Engineer: The target is a rhodanese domain-containing protein from an unclassified Microbacterium: MSDTATVPVVSIEDVEGFIADGSRTIVDVNSAERYAEGHVPGALHVDKTNLEAELPADRSAGLVFYCGGPTCQAAPNAARVAASIGYENVAVLSAGISGWTESGKPVETA

The starting antibody Fv, numbered sequentially along each chain, is: VH: EVQLQQSGAELVRPGASVKLSCTASGFDFLKSQMHWVKQRPEQGLEWIGRIIPRTRTVRYAPKFQDKATITADTSSNTAYLQLSSLTSEDTAVYYCTRRHYNEKEYTTYWGQGTTLTVSS VL: DIQMTQTTSSLSASLGDRVTISCRASQDIEGEVNWYQQKPDGTVKLLIYYAFKLASGVPSRFSGSGSGTDYSLTISNLEQEDIATYFCQQSYSWKETFGGGTKVEIK

A model of the two together, with the target as the first chain:
């Protein structure tokens, strides 16, 4: 049985739309240092080891997790954990902050 | 066809300044990042910095913070590298590169390089 | 700053050989490493990105591997056109850094 194929992946264009309409919470699970160096505009920094305490309390909120880039597993893992503790609508930006930046998109800094 | 055409070789004296150019064609200059890289045989490749032409925001490697000025002219699709207070350590080949990621592939394009010789 | 070390500055191999070039980062870079080929005439081409992804138009004899701090580029069947210098580069930090390069020559 495949348990890793159920986490939806969203594109950079999708996330731009979510920022514009506020329909999803963008969650950065990179280190605090990497987050401060540049993150997706409006992204919430969440310690990947403390998801339940730091994620928005509303379990029906749409969440998009990201980390460094396509090879980083922290975001897919965080999405699976969030789903397992009752978050109904999780997805991953597999491009990560590296892909976001390399596609020419703006970032916020600390 | 993507092309990065760099300005010709320069021979300059210590203490002078020089401005190198990199003219882009075949892609959307405003949707890219333009990077500059220095190459000396013994020192290898060193990242100087990059500019995002759309916003003209620049980041520099700490070593080049007081040496280099990176600018862009969006009307001519040209990135520039200005080096000041030249010394023999600035003798190198300078490359401009364009980086692009579209979630399907990552591409880089490199200019042909510009040789700078600082002669005492 | 993140240092990238290629301890082998040059190597010689025969046509058809399997060649492996190593690169070590001074910290975990989570697979955010690129590999470049610089031909003798100075032209530079991306071979591998994100440690293992083959760039468009690059022959399948090139592959990348590694994780954490240790990364490798492999040429499975060395050809004459593969005479070049190979550089690793990390993009984990926006302050990018390159390895010192490994020159590949034919015996």
């Amino acid at each position: 049985m495949s348990d890793t194929a159920t986490v939806p992946v969203v594109s950079i264009e999708d996330v731009e739309g979510f920022i514009a309409d506020g329909s999803r919470t963008i969650v950065d699970v990179n280190s605090a240092e990497r987050y401060a160096e540049g993150h997706v505009p409006g992204a919430l920094h969440v310690d990947k080891t403390n998801l339940e305490a730091e994620l928005p309390a509303d379990r029906s909120a749409g969440l998009v997790f990201y980390c460094g880039g396509p090879t980083c597993q922290a975001a897919p893992n965080a999405a699976r954990v969030a789903a397992s503790i009752g978050y109904e609508n999780v997805a991953v930006l597999s491009a990560g902050i590296s892909g976001w930046t390399e596609s020419g998109k703006p970032v916020e800094t600390a | 066809e993507v092309q990065l055409q760099q300005s010709g070789a320069e021979l300059v004296r210590p203490g002078a300044s020089v401005k190198l150019s990199c003219t882009a064609s075949g892609f959307d200059f405003l949707k890219s990042q333009m990077h500059w890289v220095k190459q000396r045989p013994e020192q290898g490749l060193e990242w100087i910095g990059r500019i995002i032409p759309r916003t003209r925001t620049v980041r520099y490697a700490p070593k080049f913070q007081d040496k280099a000025t990176i600018t862009a002219d969006t009307s001519s699709n040209t990135a520039y590298l200005q080096l000041s207070s030249l010394t023999s350590e600035d003798t190198a080949v300078y490359y401009c590169t364009r980086r692009h990621y579209n979630e399907k592939e990552y591409t880089t394009y490199w200019g042909q390089g510009t040789t700078l010789t600082v002669s005492s | 700053d993140i240092q990238m070390t290629q301890t082998t500055s040059s190597l010689s191999a025969s046509l058809g050989d399997r060649v492996t070039i190593s690169c070590r980062a001074s910290q975990d870079i989570e697979g955010e490493v690129n590999w470049y080929q610089q031909k003798p005439d100075g032209t530079v081409k991306l071979l591998i990105y994100y440690a293992f992804k083959l760039a468009s138009g690059v022959p399948s004899r090139f592959s990348g591997s590694g994780s954490g701090t240790d990364y490798s580029l492999t040429i499975s069947n060395l050809e004459q056109e593969d005479i070049a210098t190979y550089f690793c580069q990390q993009s984990y930090s926006w302050k990018e850094t390159f390895g010192g390069g490994t020159k590949v020559e034919i015996k």

Analyst: All structures and binding effects here are computed predictions, not experimental measurements.

Engineer: The first candidate swaps VH lysine 31 to glutamate and VH histidine 100 to tyrosine. The old residues graze target Ser103 and Glu102, respectively. Will the target be bound less tightly?

Analyst: No, more tightly, by prediction, so this becomes the incumbent. Neither new residue makes a lasting contact, but the VH Tyr101 backbone gains a hydrogen bond to target Ser103. The benefit may be indirect.

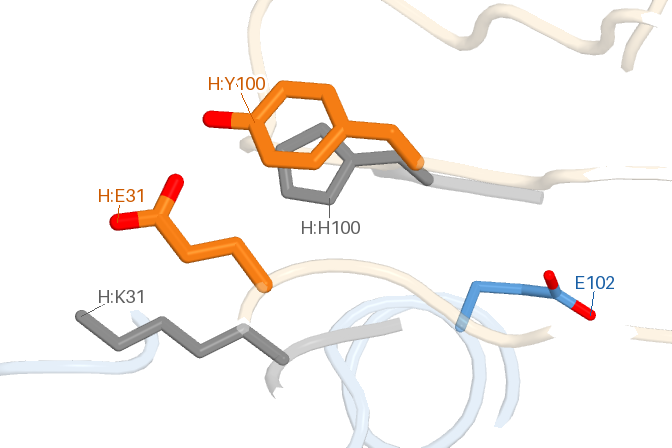
VH lysine 31 to glutamate and histidine 100 to tyrosine by target Glu102, with old side chains gray, new ones orange and target residues blue. Dashes in these pictures mark polar contacts in a single prediction; the discussion ignores those that don't recur across predictions.

Engineer: Take VH glutamate 103 to glutamine with VL tyrosine 92 to alanine. The glutamate lies against target Ser11, Ile12 and Ala95, bonding to Ile12's backbone; the tyrosine rests on target Arg34. Is the pair deleterious?

Analyst: Yes, strongly, in the prediction. Both backbone hydrogen bonds survive and the glutamine adds a bond to target Glu13, but the swapped residues lose their packing on target Ala95 and Arg34. Either loss could matter.

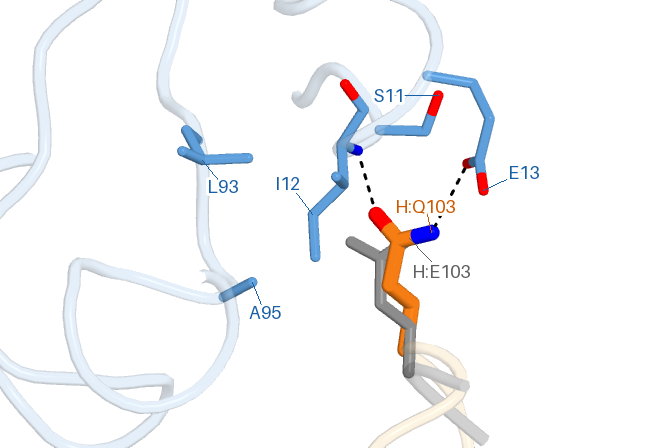
VH glutamate 103 to glutamine near target Ser11, Ile12 and Glu13.

Engineer: Consider VH glutamine 33 to arginine, VH tyrosine 101 to aspartate and VL lysine 95 to glutamate. The glutamine bonds to the backbone of target Thr101 and Glu102, the tyrosine covers target Gly99 and Glu102, and the lysine brushes target Glu37. Should this bind worse than the incumbent?

Analyst: Yes, far worse, with no reliable binding arrangement predicted. Placing acids near target glutamates could cause repulsion, though no swap is isolated.

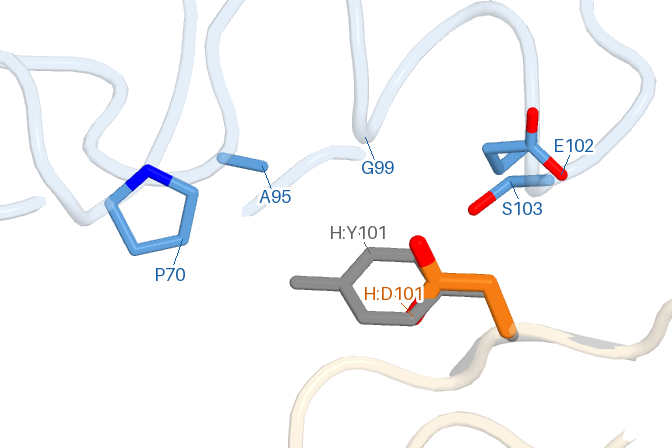
VH tyrosine 101 to aspartate, overlaid on the incumbent's pose near target Gly99 and Glu102.

Engineer: Evaluate VH glutamine 33 to serine. Besides its backbone bonds, the glutamine leans on target Glu102.

Analyst: It probably underperforms the incumbent. Serine only skims target Thr101 and Glu102, and VH Tyr101 and Tyr106 each lose an interaction with that glutamate. In this setting, the shorter side chain seems unable to replace those bonds.

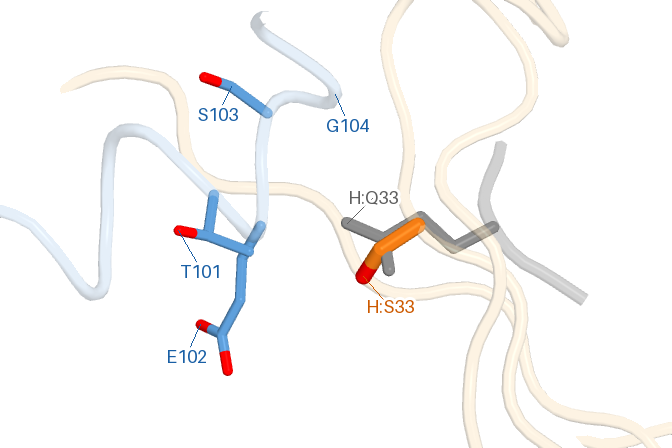
VH glutamine 33 to serine beside target Thr101 and Glu102.

Engineer: Will binding weaken after VH tyrosine 101 to threonine and VL tryptophan 94 to arginine? The rings sit on target Gly99 and Glu102, and on target Glu37, respectively.

Analyst: Yes, greatly, by prediction; no convincing complex emerges. Losing two broad aromatic surfaces may be responsible. Both candidates lacking VH Tyr101 fare this way, though both carry other swaps.

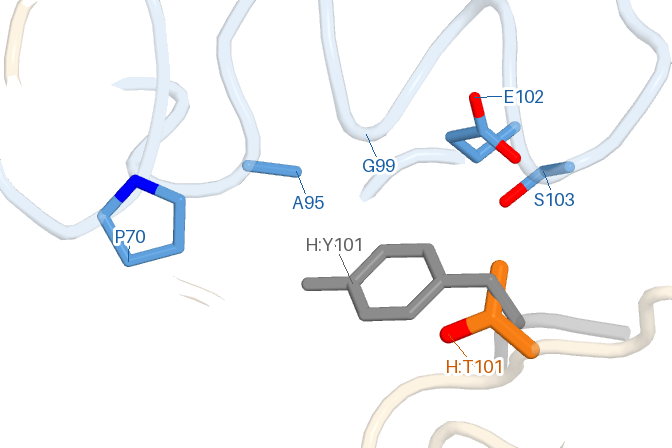
VH tyrosine 101 to threonine, overlaid on the incumbent's pose near target Gly99 and Glu102.

Engineer: Is VL lysine 53 to phenylalanine deleterious? The lysine just reaches target Pro70.

Analyst: No, it is predicted to be neutral, and the incumbent stays. The ring only grazes target Pro70 and Thr71, probably burying too little surface to matter.

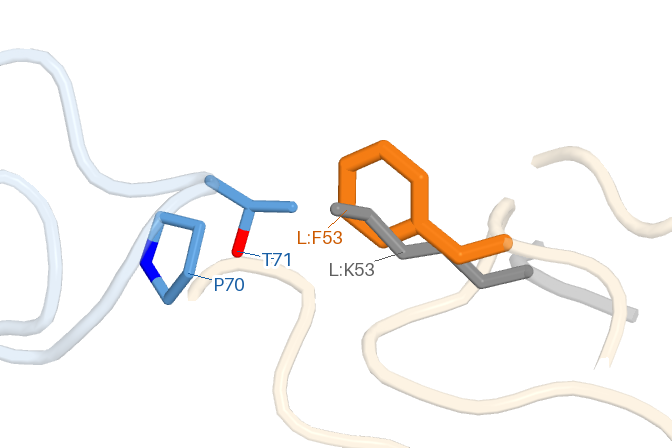
VL lysine 53 to phenylalanine near target Pro70 and Thr71.

Engineer: VH Arg99 brushes target Glu102, and VL Ser93 brushes target Glu37. Should VH arginine 99 to aspartate with VL serine 93 to alanine bind worse?

Analyst: Yes, far worse is expected, and the complex cannot be placed reliably. Aspartate may repel target Glu102, which already has VL Glu96 nearby, though the alanine could contribute.

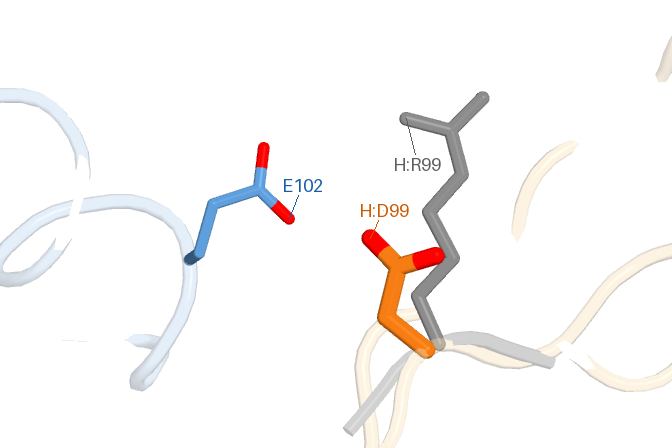
VH arginine 99 to aspartate, overlaid on the incumbent's pose near target Glu102.

Engineer: Evaluate VH arginine 56 to glycine with VH tyrosine 100 to histidine. Neither old residue touches the target consistently.

Analyst: It probably underperforms the incumbent. Histidine grazes target Glu102, while hydrogen bonds from VH Tyr101 to target Ser103 and VH Tyr106 to target Glu102 disappear. Residues outside the contact surface may help shape the loops.

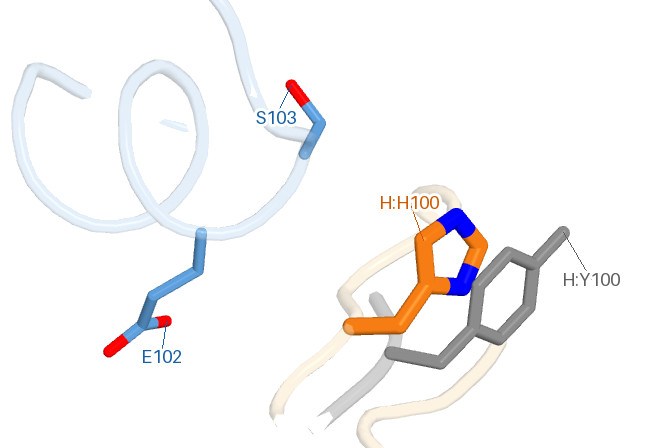
VH tyrosine 100 to histidine near target Glu102 and Ser103.

Engineer: Now VH isoleucine 52 to asparagine, VH glutamate 103 to phenylalanine and VL phenylalanine 52 to histidine. The old residues rest on target Gly104, the Ile12 patch and Thr71, respectively. Will the hold be looser?

Analyst: Yes, looser in the prediction. Asparagine bonds to target Gly104's backbone, but the new phenylalanine leaves the Ile12 patch, merely skimming target Ser94, and histidine loses Thr71. One new bond apparently cannot offset the losses.

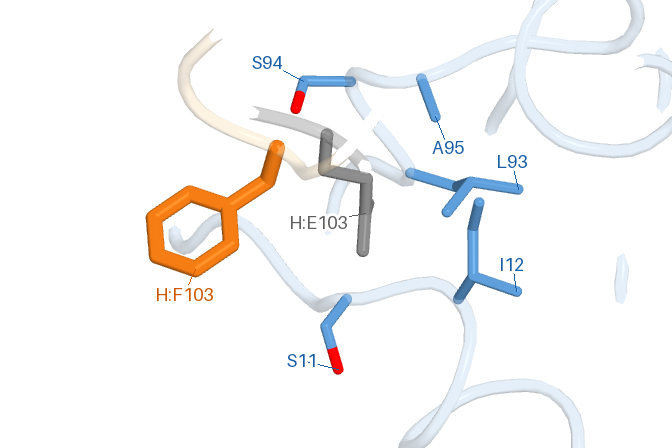
VH glutamate 103 to phenylalanine near target Ile12, Ser94 and Ala95.

Engineer: Take three VL swaps: lysine 53 to phenylalanine, serine 91 to isoleucine and tryptophan 94 to methionine. The first two old residues graze target Pro70 and Ser98; tryptophan lies on target Glu37. Are they deleterious?

Analyst: No, they are predicted to be advantageous, and all three join the incumbent. Methionine nestles against target Glu37, Gly38, Ile97 and Val107, and its backbone bonds to Glu37. The other two touch only lightly. A flexible hydrophobic chain plausibly fits this patch better than a rigid ring, though no candidate isolates it.

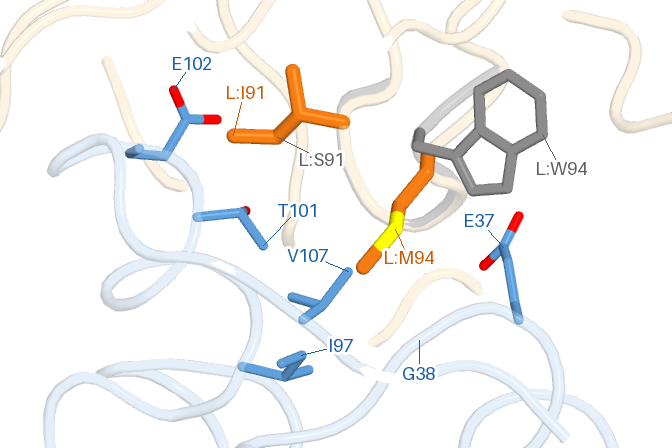
VL tryptophan 94 to methionine and serine 91 to isoleucine, with target Glu37, Ile97, Glu102 and Val107.

Engineer: On this incumbent, VH Gln33 contacts target Thr101 and bonds to its backbone. Should VH glutamine 33 to serine bind worse?

Analyst: No, it should bind better, and it is carried forward. Serine now hydrogen-bonds to target Glu102, while VL Tyr50 replaces VL Glu32 in bonding to target Ser98. This swap was unfavorable earlier, so the VL changes may have shifted the fit enough to suit a short donor.

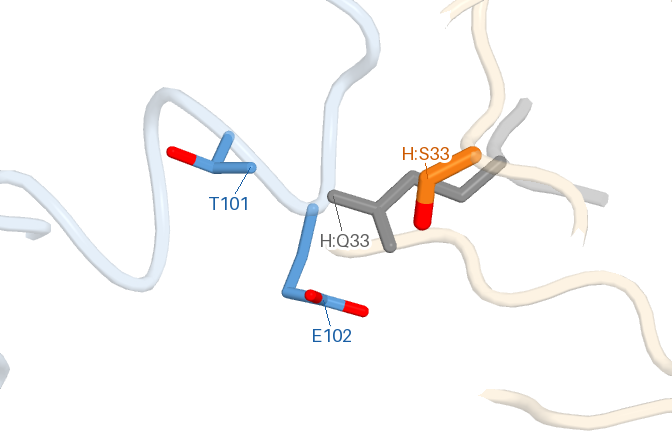
VH glutamine 33 to serine beside target Thr101 and Glu102.

Engineer: Evaluate VL tyrosine 50 to glutamate with VL isoleucine 91 to phenylalanine. Tyrosine covers target Pro70 and bonds to Ser98; isoleucine brushes target Arg34 and Ser98.

Analyst: It probably underperforms the incumbent. Glutamate bonds to target Thr71 and phenylalanine meets Ser98, but VH Tyr101 and Tyr106 lose their hydrogen bonds to target Glu102. The new contacts may come at the expense of the VH fit.

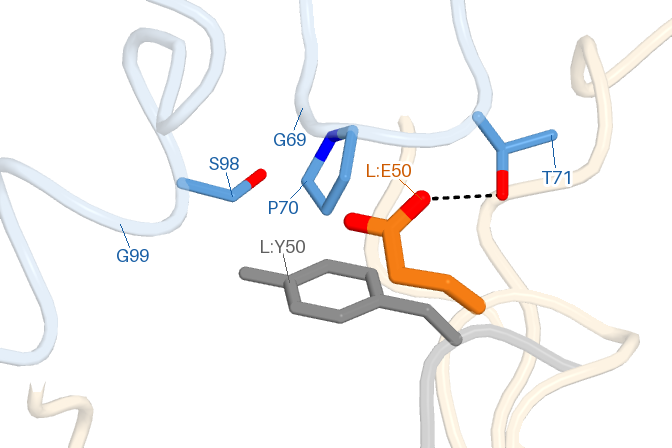
VL tyrosine 50 to glutamate near target Pro70, Thr71 and Ser98.

Engineer: VH Arg99 now forms a salt bridge with target Glu102, and VL Tyr92 lies against target Arg34. Will VH arginine 99 to glutamine with VL tyrosine 92 to phenylalanine loosen binding?

Analyst: No, it is predicted to be about equally tight; the incumbent stays. The bridge goes, while phenylalanine keeps the packing and backbone bond to target Arg34. Both the positive charge and the hydroxyl look dispensable.

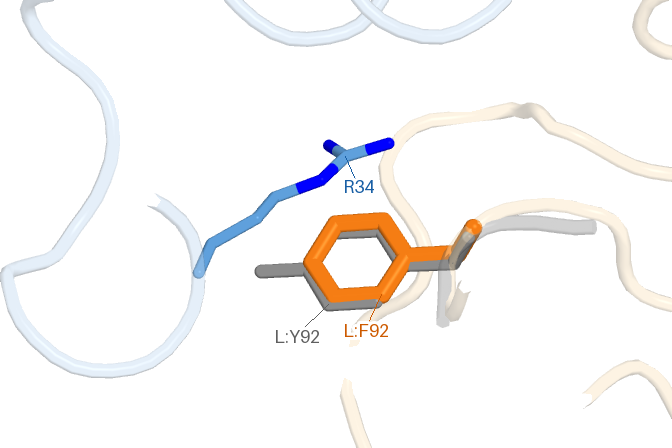
VL tyrosine 92 to phenylalanine beside target Arg34.

Engineer: Consider VH leucine 30 to alanine, VH serine 32 to arginine and VL phenylalanine 52 to leucine. The VH pair skims the target around Gly104; phenylalanine rests on target Thr71. Is this deleterious?

Analyst: Yes, it is predicted to be. Arginine bonds to target Ser103's backbone, but alanine loses contact, leucine hardly reaches Thr71, and VH Ser33 loses its bond to target Glu102. Reduced packing may explain it.

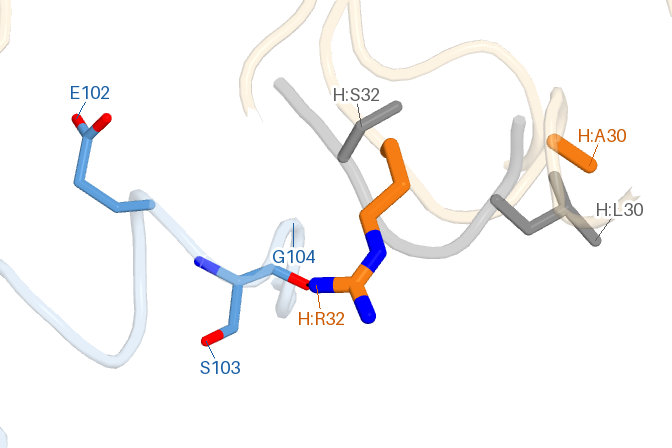
VH serine 32 to arginine and leucine 30 to alanine near target Glu102, Ser103 and Gly104.

Engineer: Take VH leucine 30 to threonine, arginine 99 to methionine and tyrosine 100 to lysine. Leucine grazes target Gly104, arginine pairs with target Glu102, and tyrosine brushes it. Should this bind worse?

Analyst: No, it should bind about the same, so it is not kept. The salt bridge and VH Ser33's bond vanish, but lysine settles against target Ser103, perhaps compensating.

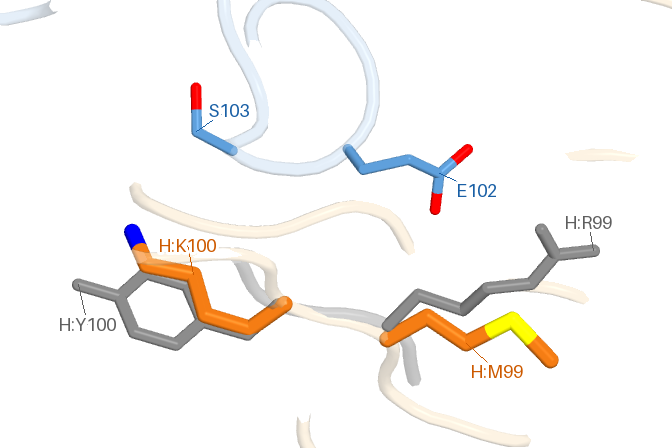
VH tyrosine 100 to lysine and arginine 99 to methionine near target Glu102 and Ser103.

Engineer: Which design comes out best?

Analyst: The one with VH Glu31, Ser33 and Tyr100 and VL Phe53, Ile91 and Met94, predicted to bind far better than the start: VH: EVQLQQSGAELVRPGASVKLSCTASGFDFLESSMHWVKQRPEQGLEWIGRIIPRTRTVRYAPKFQDKATITADTSSNTAYLQLSSLTSEDTAVYYCTRRYYNEKEYTTYWGQGTTLTVSS VL: DIQMTQTTSSLSASLGDRVTISCRASQDIEGEVNWYQQKPDGTVKLLIYYAFFLASGVPSRFSGSGSGTDYSLTISNLEQEDIATYFCQQIYSMKETFGGGTKVEIK

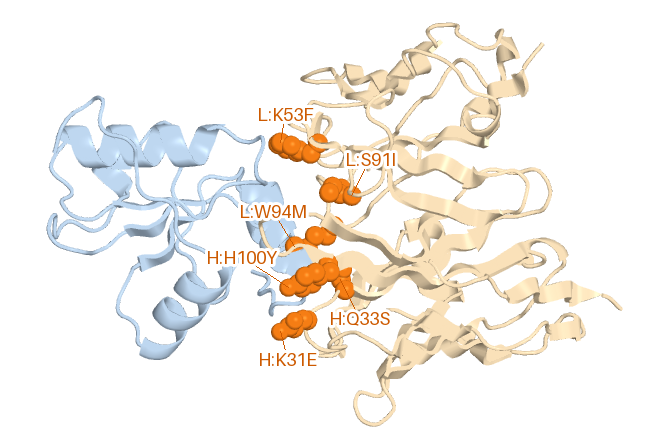
The final complex, target pale blue and binder pale orange, with side chains that differ from the start as orange spheres.

Engineer: What does this target want from a binder?

Analyst: The predictions favor surrounding target Glu102 with VH Tyr101, Tyr106 and a hydrogen-bond donor at VH 33, where serine helps only after the VL swaps. VH 99 accepts arginine, glutamine or methionine. They also favor flexible hydrophobic VL Met94 against target Ile97 and Val107, VH Glu103 at the Ile12 patch, an aromatic VL 92 and acidic VL Glu32 at target Arg34, and rings at VL 50 and 52 over target Pro70 and Thr71.

Although the evidence comes mostly from combined swaps, the predictions argue against adding acids near target Glu102, stripping away those rings, or trading established packing for an isolated hydrogen bond.